# Side-chain swaps in a minibinder for nitrogen regulatory protein P-II

The target is nitrogen regulatory protein P-II from Alphaproteobacteria.

Target sequence: MIPDLHDKLRLELIIESPALRRAEDILSEANVHGWTVLPAISGFDGRRRWSRGTDISTATDMVVLICVGDENILLPLLSKLHTLLKRHIGVLDIMKVQVLRDAEF

Starting binder sequence: SEEEEEEYDVQVHSKRIGEGKVLVRVFIYPLNRPDADFEEDRFILPKKPSLSEALRLAKKVLEKHYGPEAVRRVKSLYVNGERVPPEELLKQ

Modelled complex:
């Protein structure tokens, strides 16, 4: 039996790793209580391939921040997150999703 | 000078870029203006800076862009993703 579905917003921020803490603080200051950060292995920026180190490198140039939450909480944050992207390399995308939990972390 | 509403997040990130060189990027984010851009300065060093060297660079960049009193208005400070008490900038 499928539980109730709840409409939420899913935010994905792909951004160079130096900007991660600033993005996380933006979410935290708005009382967003949950997100997940994934390291990016490699990519292409339209000009140059980049890759997280193959040998001893522990740093990546890009990360992905994923956040699911209430639209009324996340939508006001888009302008601040977009401001990061004026000069940081990255992409911010959003989508409407349905989740099986009403509250997000 | 009457309303000191601007506060800053300061970030220092180091990355090896080959041949033993290290690229150090210092970012200053104004926190209270919704449309404020951030500032970034870059340095190429012969090796990874110590914490003290990183903080001296951060203070220099902050003061360059926002004046000497800005060091008193740092809300958060990170070096390579790890939080450092903002008061450490005042010791530099």
């Amino acid at each position: 039996m499928i539980p109730d579905l709840h409409d939420k917003l899913r935010l994905e921020l792909i951004i160079e790793s130096p900007a991660l803490r600033r993005a996380e603080d933006i979410l935290s200051e708005a009382n967003v209580h949950g997100w997940t950060v994934l390291p990016a292995i490699s990519g292409f920026d339209g000009r140059r391939r980049w890759s997280r180190g193959t040998d001893i490198s522990t740093a990546t140039d890009m990360v992905v921040l994923i956040c699911v939450g209430d639209e009324n909480i996340l939508l006001p944050l888009l302008s601040k997150l977009h401001t990061l992207l004026k000069r940081h390399i990255g992409v911010l995308d959003i989508m409407k999703v349905q989740v099986l939990r009403d509250a997000e972390f | 000078s009457e309303e000191e509403e601007e506060e800053y997040d300061v970030q220092v990130h180091s990355k090896r870029i080959g041949e033993g060189k290290v690229l150090v990027r210092v970012f200053i984010y104004p926190l209270n203006r919704p449309d404020a851009d951030f500032e970034e300065d870059r340095f190429i060093l012969p090796k990874k800076p110590s914490l003290s060297e990183a903080l001296r660079l951060a203070k220099k960049v902050l003061e360059k862009h926002y004046g000497p009193e800005a060091v008193r208005r740092v809300k958060s400070l990170y070096v390579n993703g790890e939080r450092v008490p903002p008061e450490e900038l005042l010791k530099q």

All structures and binding effects described here are computed, not measured.

## p.Arg25Tyr

The binder swap p.Arg25Tyr is predicted to impair binding severely. Arg25, on strand 2, forms a salt bridge with target Glu16, which neutral tyrosine cannot replace. The charge probably matters, although the variant cannot be placed reliably on the target. The starting sequence remains the working design.

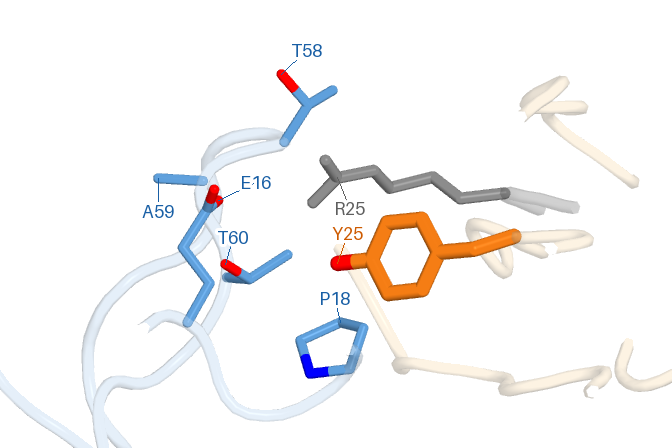
The swap p.Arg25Tyr near target Glu16 and Thr60, with the old side chain gray, the new one orange and target residues blue. Throughout, dashed lines are the polar contacts of just the one model drawn; a bond that most other predictions lack is treated as absent in the text.

## p.Glu40Tyr

With p.Glu40Tyr, predicted binding is weaker. On binder strand 3, Glu40 only grazes target Arg87, whereas tyrosine rests against it. However, Arg87 loses its salt bridge to binder Glu39 and its hydrogen bond to the backbone of binder Phe38, apparently a poor exchange.

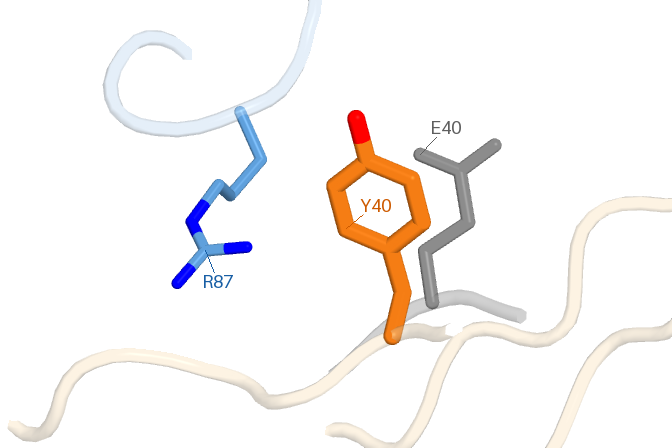
The swap p.Glu40Tyr beside target Arg87.

## p.Asp35Ile

The design carrying p.Asp35Ile underperforms in silico. In a binder loop, Asp35 hardly reaches target Lys86, while isoleucine settles against target Arg22, Ile26, Thr83 and Leu84. Losses elsewhere may outweigh this packing: binder Tyr29 leaves target Leu84, and binder His13 loses its hydrogen bond.

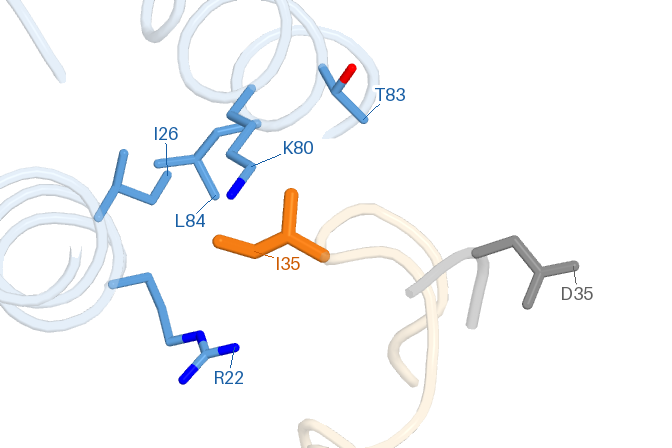
The swap p.Asp35Ile near target Arg22, Ile26 and Leu84, with the old binder overlaid on the new pose.

## p.His13Trp

The swap p.His13Trp is predicted to improve binding. Histidine, on binder strand 1, touches target Pro18 and hydrogen-bonds to its backbone. The broader tryptophan ring covers both target Ser17 and Pro18, while binder Gln11 takes over the hydrogen bond, plausibly adding packing without sacrificing a polar contact. Binder Asp9 also gains a salt bridge to target Arg22. This becomes the working design.

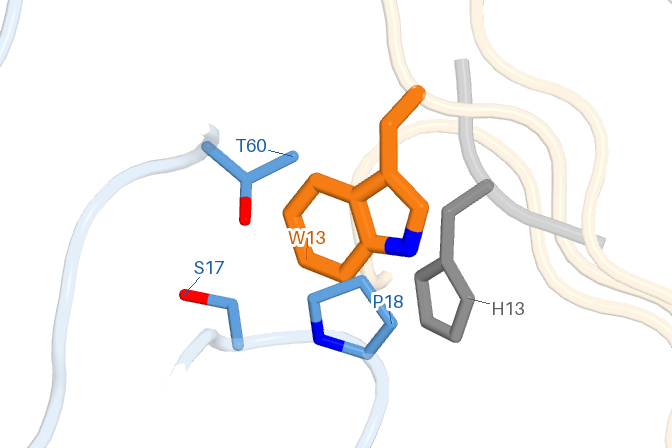
The swap p.His13Trp beside target Ser17 and Pro18.

## p.Tyr29Asp and p.Lys60Glu

Together, p.Tyr29Asp and p.Lys60Glu give a much poorer predicted binder. Tyr29, on binder strand 2, lies against target Pro18 and Arg22 and hydrogen-bonds to target His88. Aspartate instead forms a salt bridge with Arg22, and the binder shifts. Helical position 60 makes no persistent target contact either way, so suspicion falls on losing the ring, though neither swap is isolated.

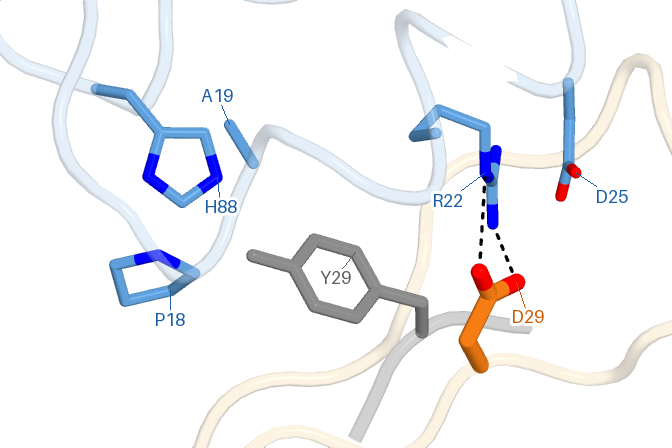
The swap p.Tyr29Asp near target Pro18, Arg22 and His88.

## p.Ser76Ala

The p.Ser76Ala design is inferior by the score. Neither serine nor alanine at this strand 4 position holds a target contact. Binder Asp9 approaches the similarly charged target Asp25, but the contacts offer no clear explanation.

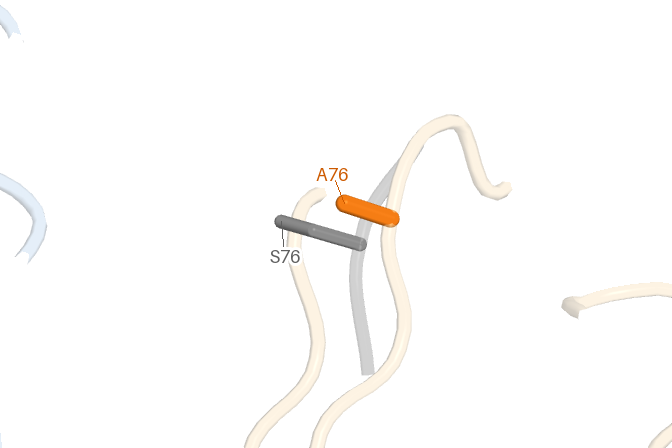
The swap p.Ser76Ala, with no target residue near enough to draw.

## p.Gln11Leu

Predicted binding is far weaker with p.Gln11Leu. On binder strand 1, glutamine touches target Pro18 and hydrogen-bonds to its backbone. Leucine's side chain cannot make that bond, a possible cause, though no dependable bound arrangement emerges.

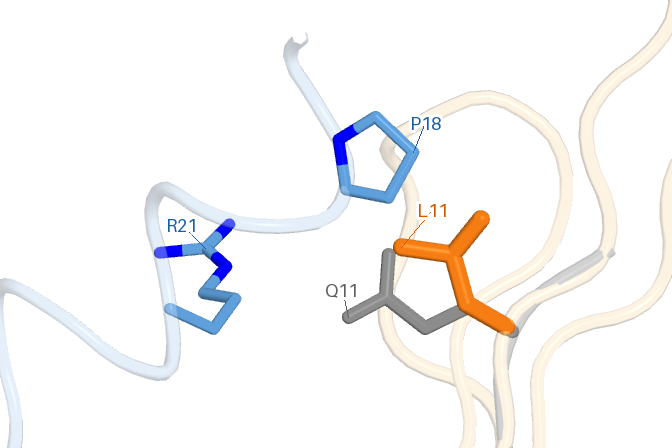
The swap p.Gln11Leu, overlaid on the earlier pose, near target Pro18 and Arg21.

## p.Gln11Phe

The p.Gln11Phe design underperforms badly in silico. Phenylalanine leans on target Arg21 instead of Pro18, and binder Trp13 loses target Ser17. Both hydrophobic replacements thus suggest that this site needs glutamine's hydrogen-bonding amide.

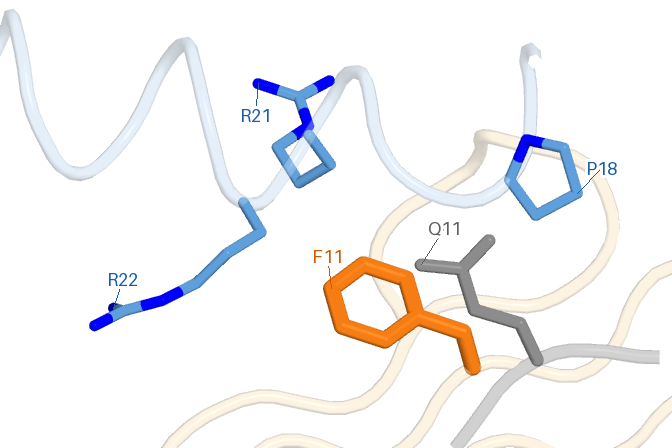
The swap p.Gln11Phe near target Pro18, Arg21 and Arg22.

## p.Tyr29Asp and p.Asp35Pro

Combining p.Tyr29Asp with p.Asp35Pro leaves predicted binding about the same. Binder Asp29 again trades tyrosine's contacts for a salt bridge to target Arg22 as the binder moves. Pro35 nestles against target Arg22 and Ile26, whereas Asp35 only skims the surface. This packing may compensate for the missing ring, but proline is not tested alone. Neither swap is kept.

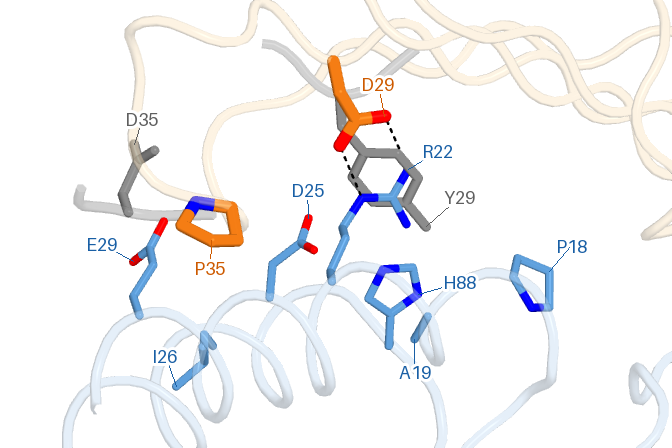
The swaps p.Tyr29Asp and p.Asp35Pro near target Arg22, Ile26 and His88.

## p.Pro34Glu and p.Tyr78Leu

The design with p.Pro34Glu and p.Tyr78Leu is roughly level by the score. Binder loop position 34 goes from no lasting contact to brushing target Thr83. On strand 4, leucine scarcely reaches target Arg21, against which tyrosine rests, suggesting that this ring is dispensable. The working design stands.

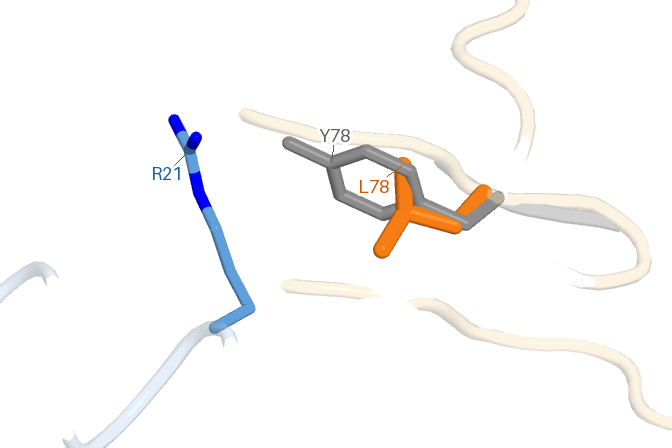
The swap p.Tyr78Leu beside target Arg21.

## p.Leu23Asn

Predicted binding hardly changes with p.Leu23Asn, which is not retained. Leucine, on binder strand 2, sits against target Thr58, and polar asparagine largely gives up that contact, so it probably contributes little.

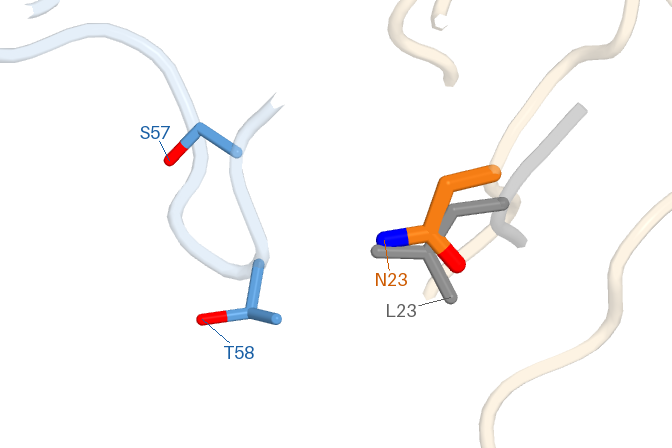
The swap p.Leu23Asn near target Ser57 and Thr58.

## p.Ala36Asp and p.Tyr78Leu

Pairing p.Ala36Asp with p.Tyr78Leu yields a far better predicted binder. Where Ala36 makes only glancing contact, binder Asp36 fits against target Thr83 and Arg87, with a backbone hydrogen bond to the latter. Its loop neighbor Asp35 gains salt bridges to target Arg22 and Lys80, while binder Leu78 takes tyrosine's place against target Arg21.

An acidic loop plausibly suits this basic surface. The earlier neutral result involving p.Tyr78Leu hints that Asp36 matters more, but neither swap is tested alone. Both enter the working design.

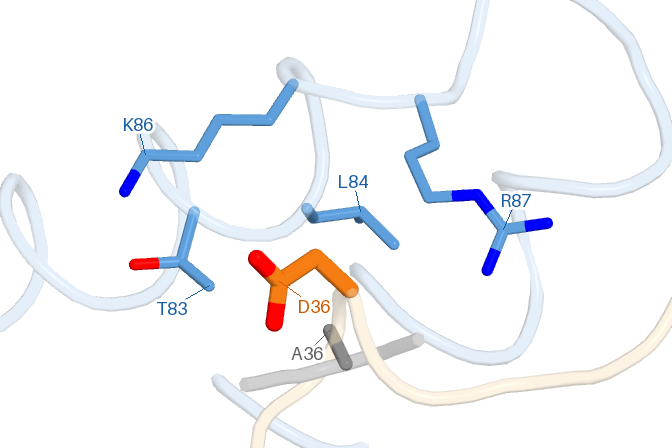
The swap p.Ala36Asp near target Thr83 and Arg87.

## p.Arg83Tyr

The p.Arg83Tyr design performs comparably in silico. Arg83, in a binder loop, sits near the likewise positive target Arg21; tyrosine replaces that pairing with packing and a hydrogen bond. The contacts do not explain why this brings no clear benefit, and Arg83 stays.

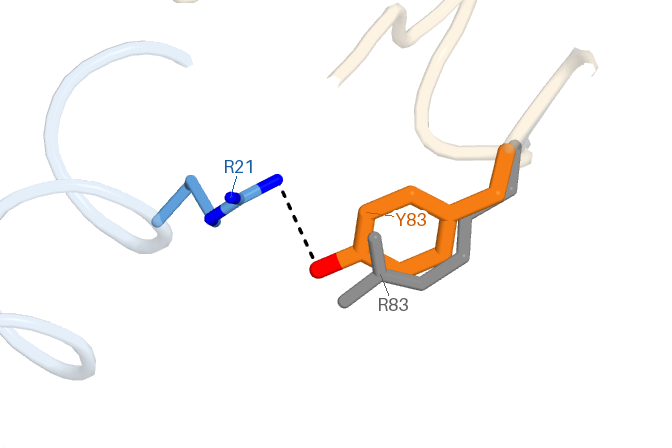
The swap p.Arg83Tyr beside target Arg21.

## p.Tyr29Val

The swap p.Tyr29Val is predicted to impair binding greatly. Binder Tyr29 spans target Arg22 and His88, whereas valine, probably too short, maintains no target contact. The salt bridges from binder Asp9 to target Arg22 and binder Asp35 to target Lys80 also disappear.

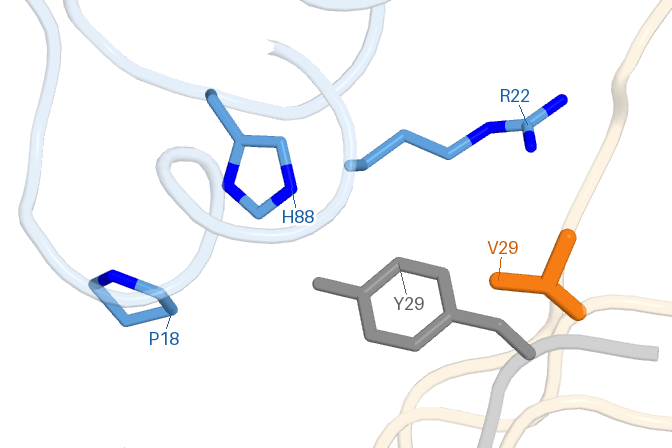
The swap p.Tyr29Val near target Arg22 and His88.

## p.Phe27Met and p.Asp36Asn

With p.Phe27Met and p.Asp36Asn, the design is far inferior by the score. On binder strand 2, methionine keeps phenylalanine's contact with target Pro18 but not His88. Binder Asn36 leaves target Arg87 and hydrogen-bonds to target Arg22 and Thr83 as the binder repositions. Losing the ring, the charge or both could be responsible.

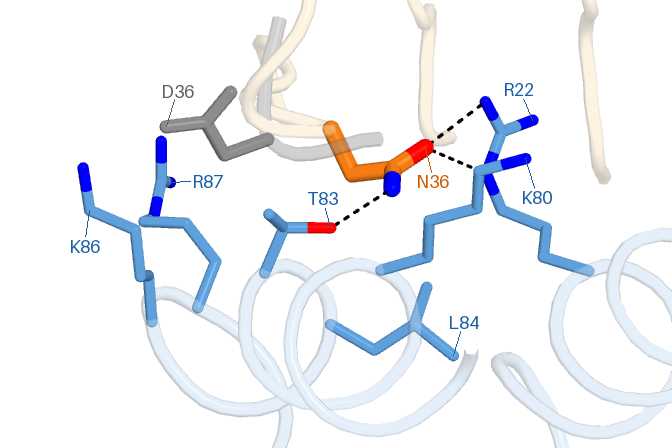
The swap p.Asp36Asn near target Arg22, Thr83 and Arg87.

## p.Phe38Val

Predicted binding becomes much weaker with p.Phe38Val. Binder loop residue Phe38 lies against target Arg87 and His88 and makes a backbone hydrogen bond to Arg87. Valine retains only the Arg87 packing, suggesting that it is too small to cover this patch.

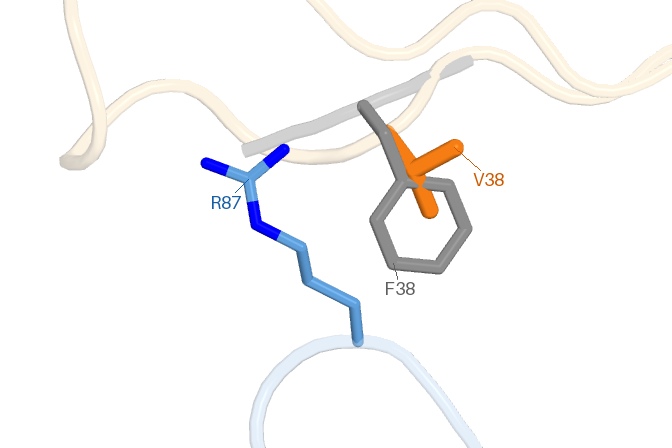
The swap p.Phe38Val beside target Arg87, with the old binder overlaid on the new pose.

## p.Phe38Ile and p.Ser76Gln

The combination of p.Phe38Ile and p.Ser76Gln underperforms by a wide margin in silico. Binder Ile38 preserves the contacts with target Arg87 and adds Thr83 and Leu84, but misses His88. Binder position 76 goes from grazing target Arg21 to hydrogen-bonding with target Asp25. As with valine, losing His88 is a plausible cause, although the second swap clouds the comparison.

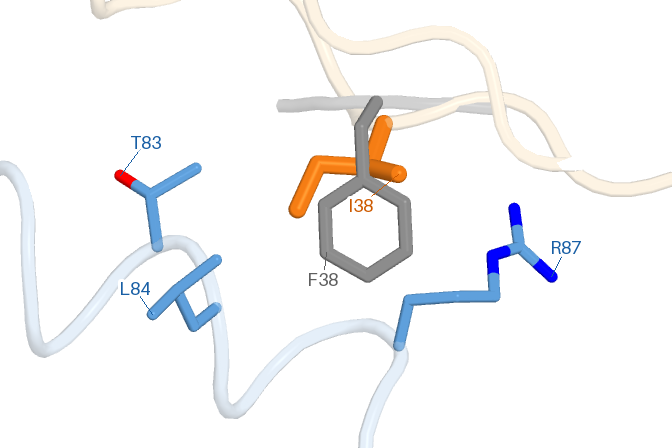
The swap p.Phe38Ile near target Thr83, Leu84 and Arg87, with the old binder overlaid on the new pose.

## p.Tyr29Met

The swap p.Tyr29Met makes a far poorer predicted binder. Methionine reaches target Arg22 but lacks tyrosine's hydrogen bond to target His88, and the same salt bridges vanish as with p.Tyr29Val. Packing alone appears insufficient here.

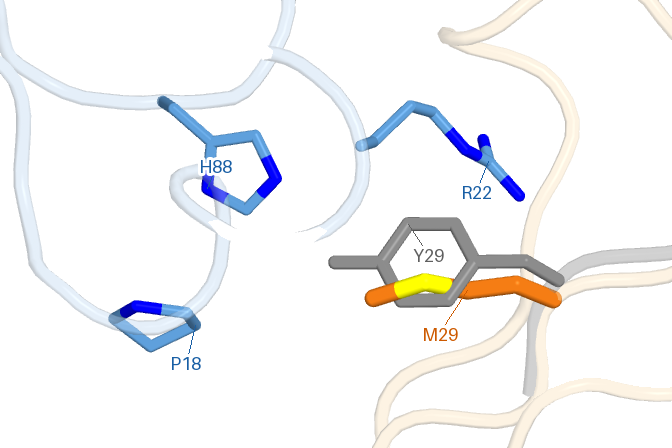
The swap p.Tyr29Met near target Pro18, Arg22 and His88.

## The final design: p.His13Trp, p.Ala36Asp and p.Tyr78Leu

The best design overall carries these three swaps, and its predicted binding is far stronger than the starting binder's, with a confidently modelled interface.

Final binder sequence: SEEEEEEYDVQVWSKRIGEGKVLVRVFIYPLNRPDDDFEEDRFILPKKPSLSEALRLAKKVLEKHYGPEAVRRVKSLLVNGERVPPEELLKQ

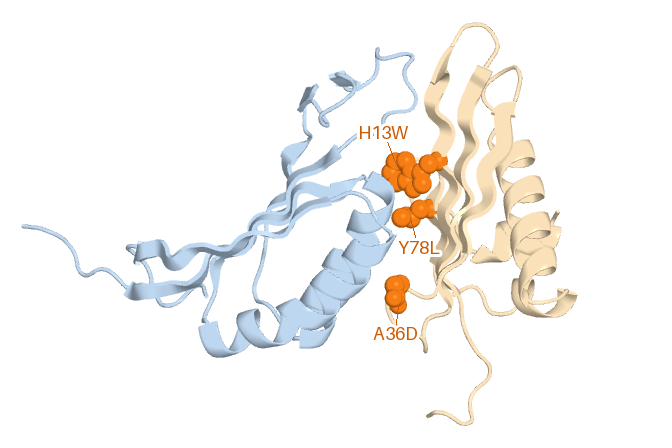
The final complex, with the target pale blue, the binder pale orange and the changed side chains as orange spheres.

## What this target wants from a binder

The predictions favor aromatic side chains around target Pro18 and His88. Binder Trp13 covers target Ser17 and Pro18, while binder Tyr29 and Phe38 engage His88. Binder Phe27 spans Pro18 and His88, though its individual value is untested.

They also favor well-placed polar groups: binder Gln11 for the backbone of target Pro18, binder Arg25 for target Glu16, and an acidic binder loop at positions 35 and 36 facing target Arg22, Lys80 and Arg87. Binder positions 23, 34, 78 and 83 appear more tolerant.

The predictions disfavor hydrophobic replacements for binder Gln11, removing the charge at position 25, and shrinking Phe38 or Tyr29; losing Tyr29 is tolerated only alongside proline at position 35. Added packing that displaces existing hydrogen bonds or salt bridges tends to weaken predicted binding unless other contacts take over their role.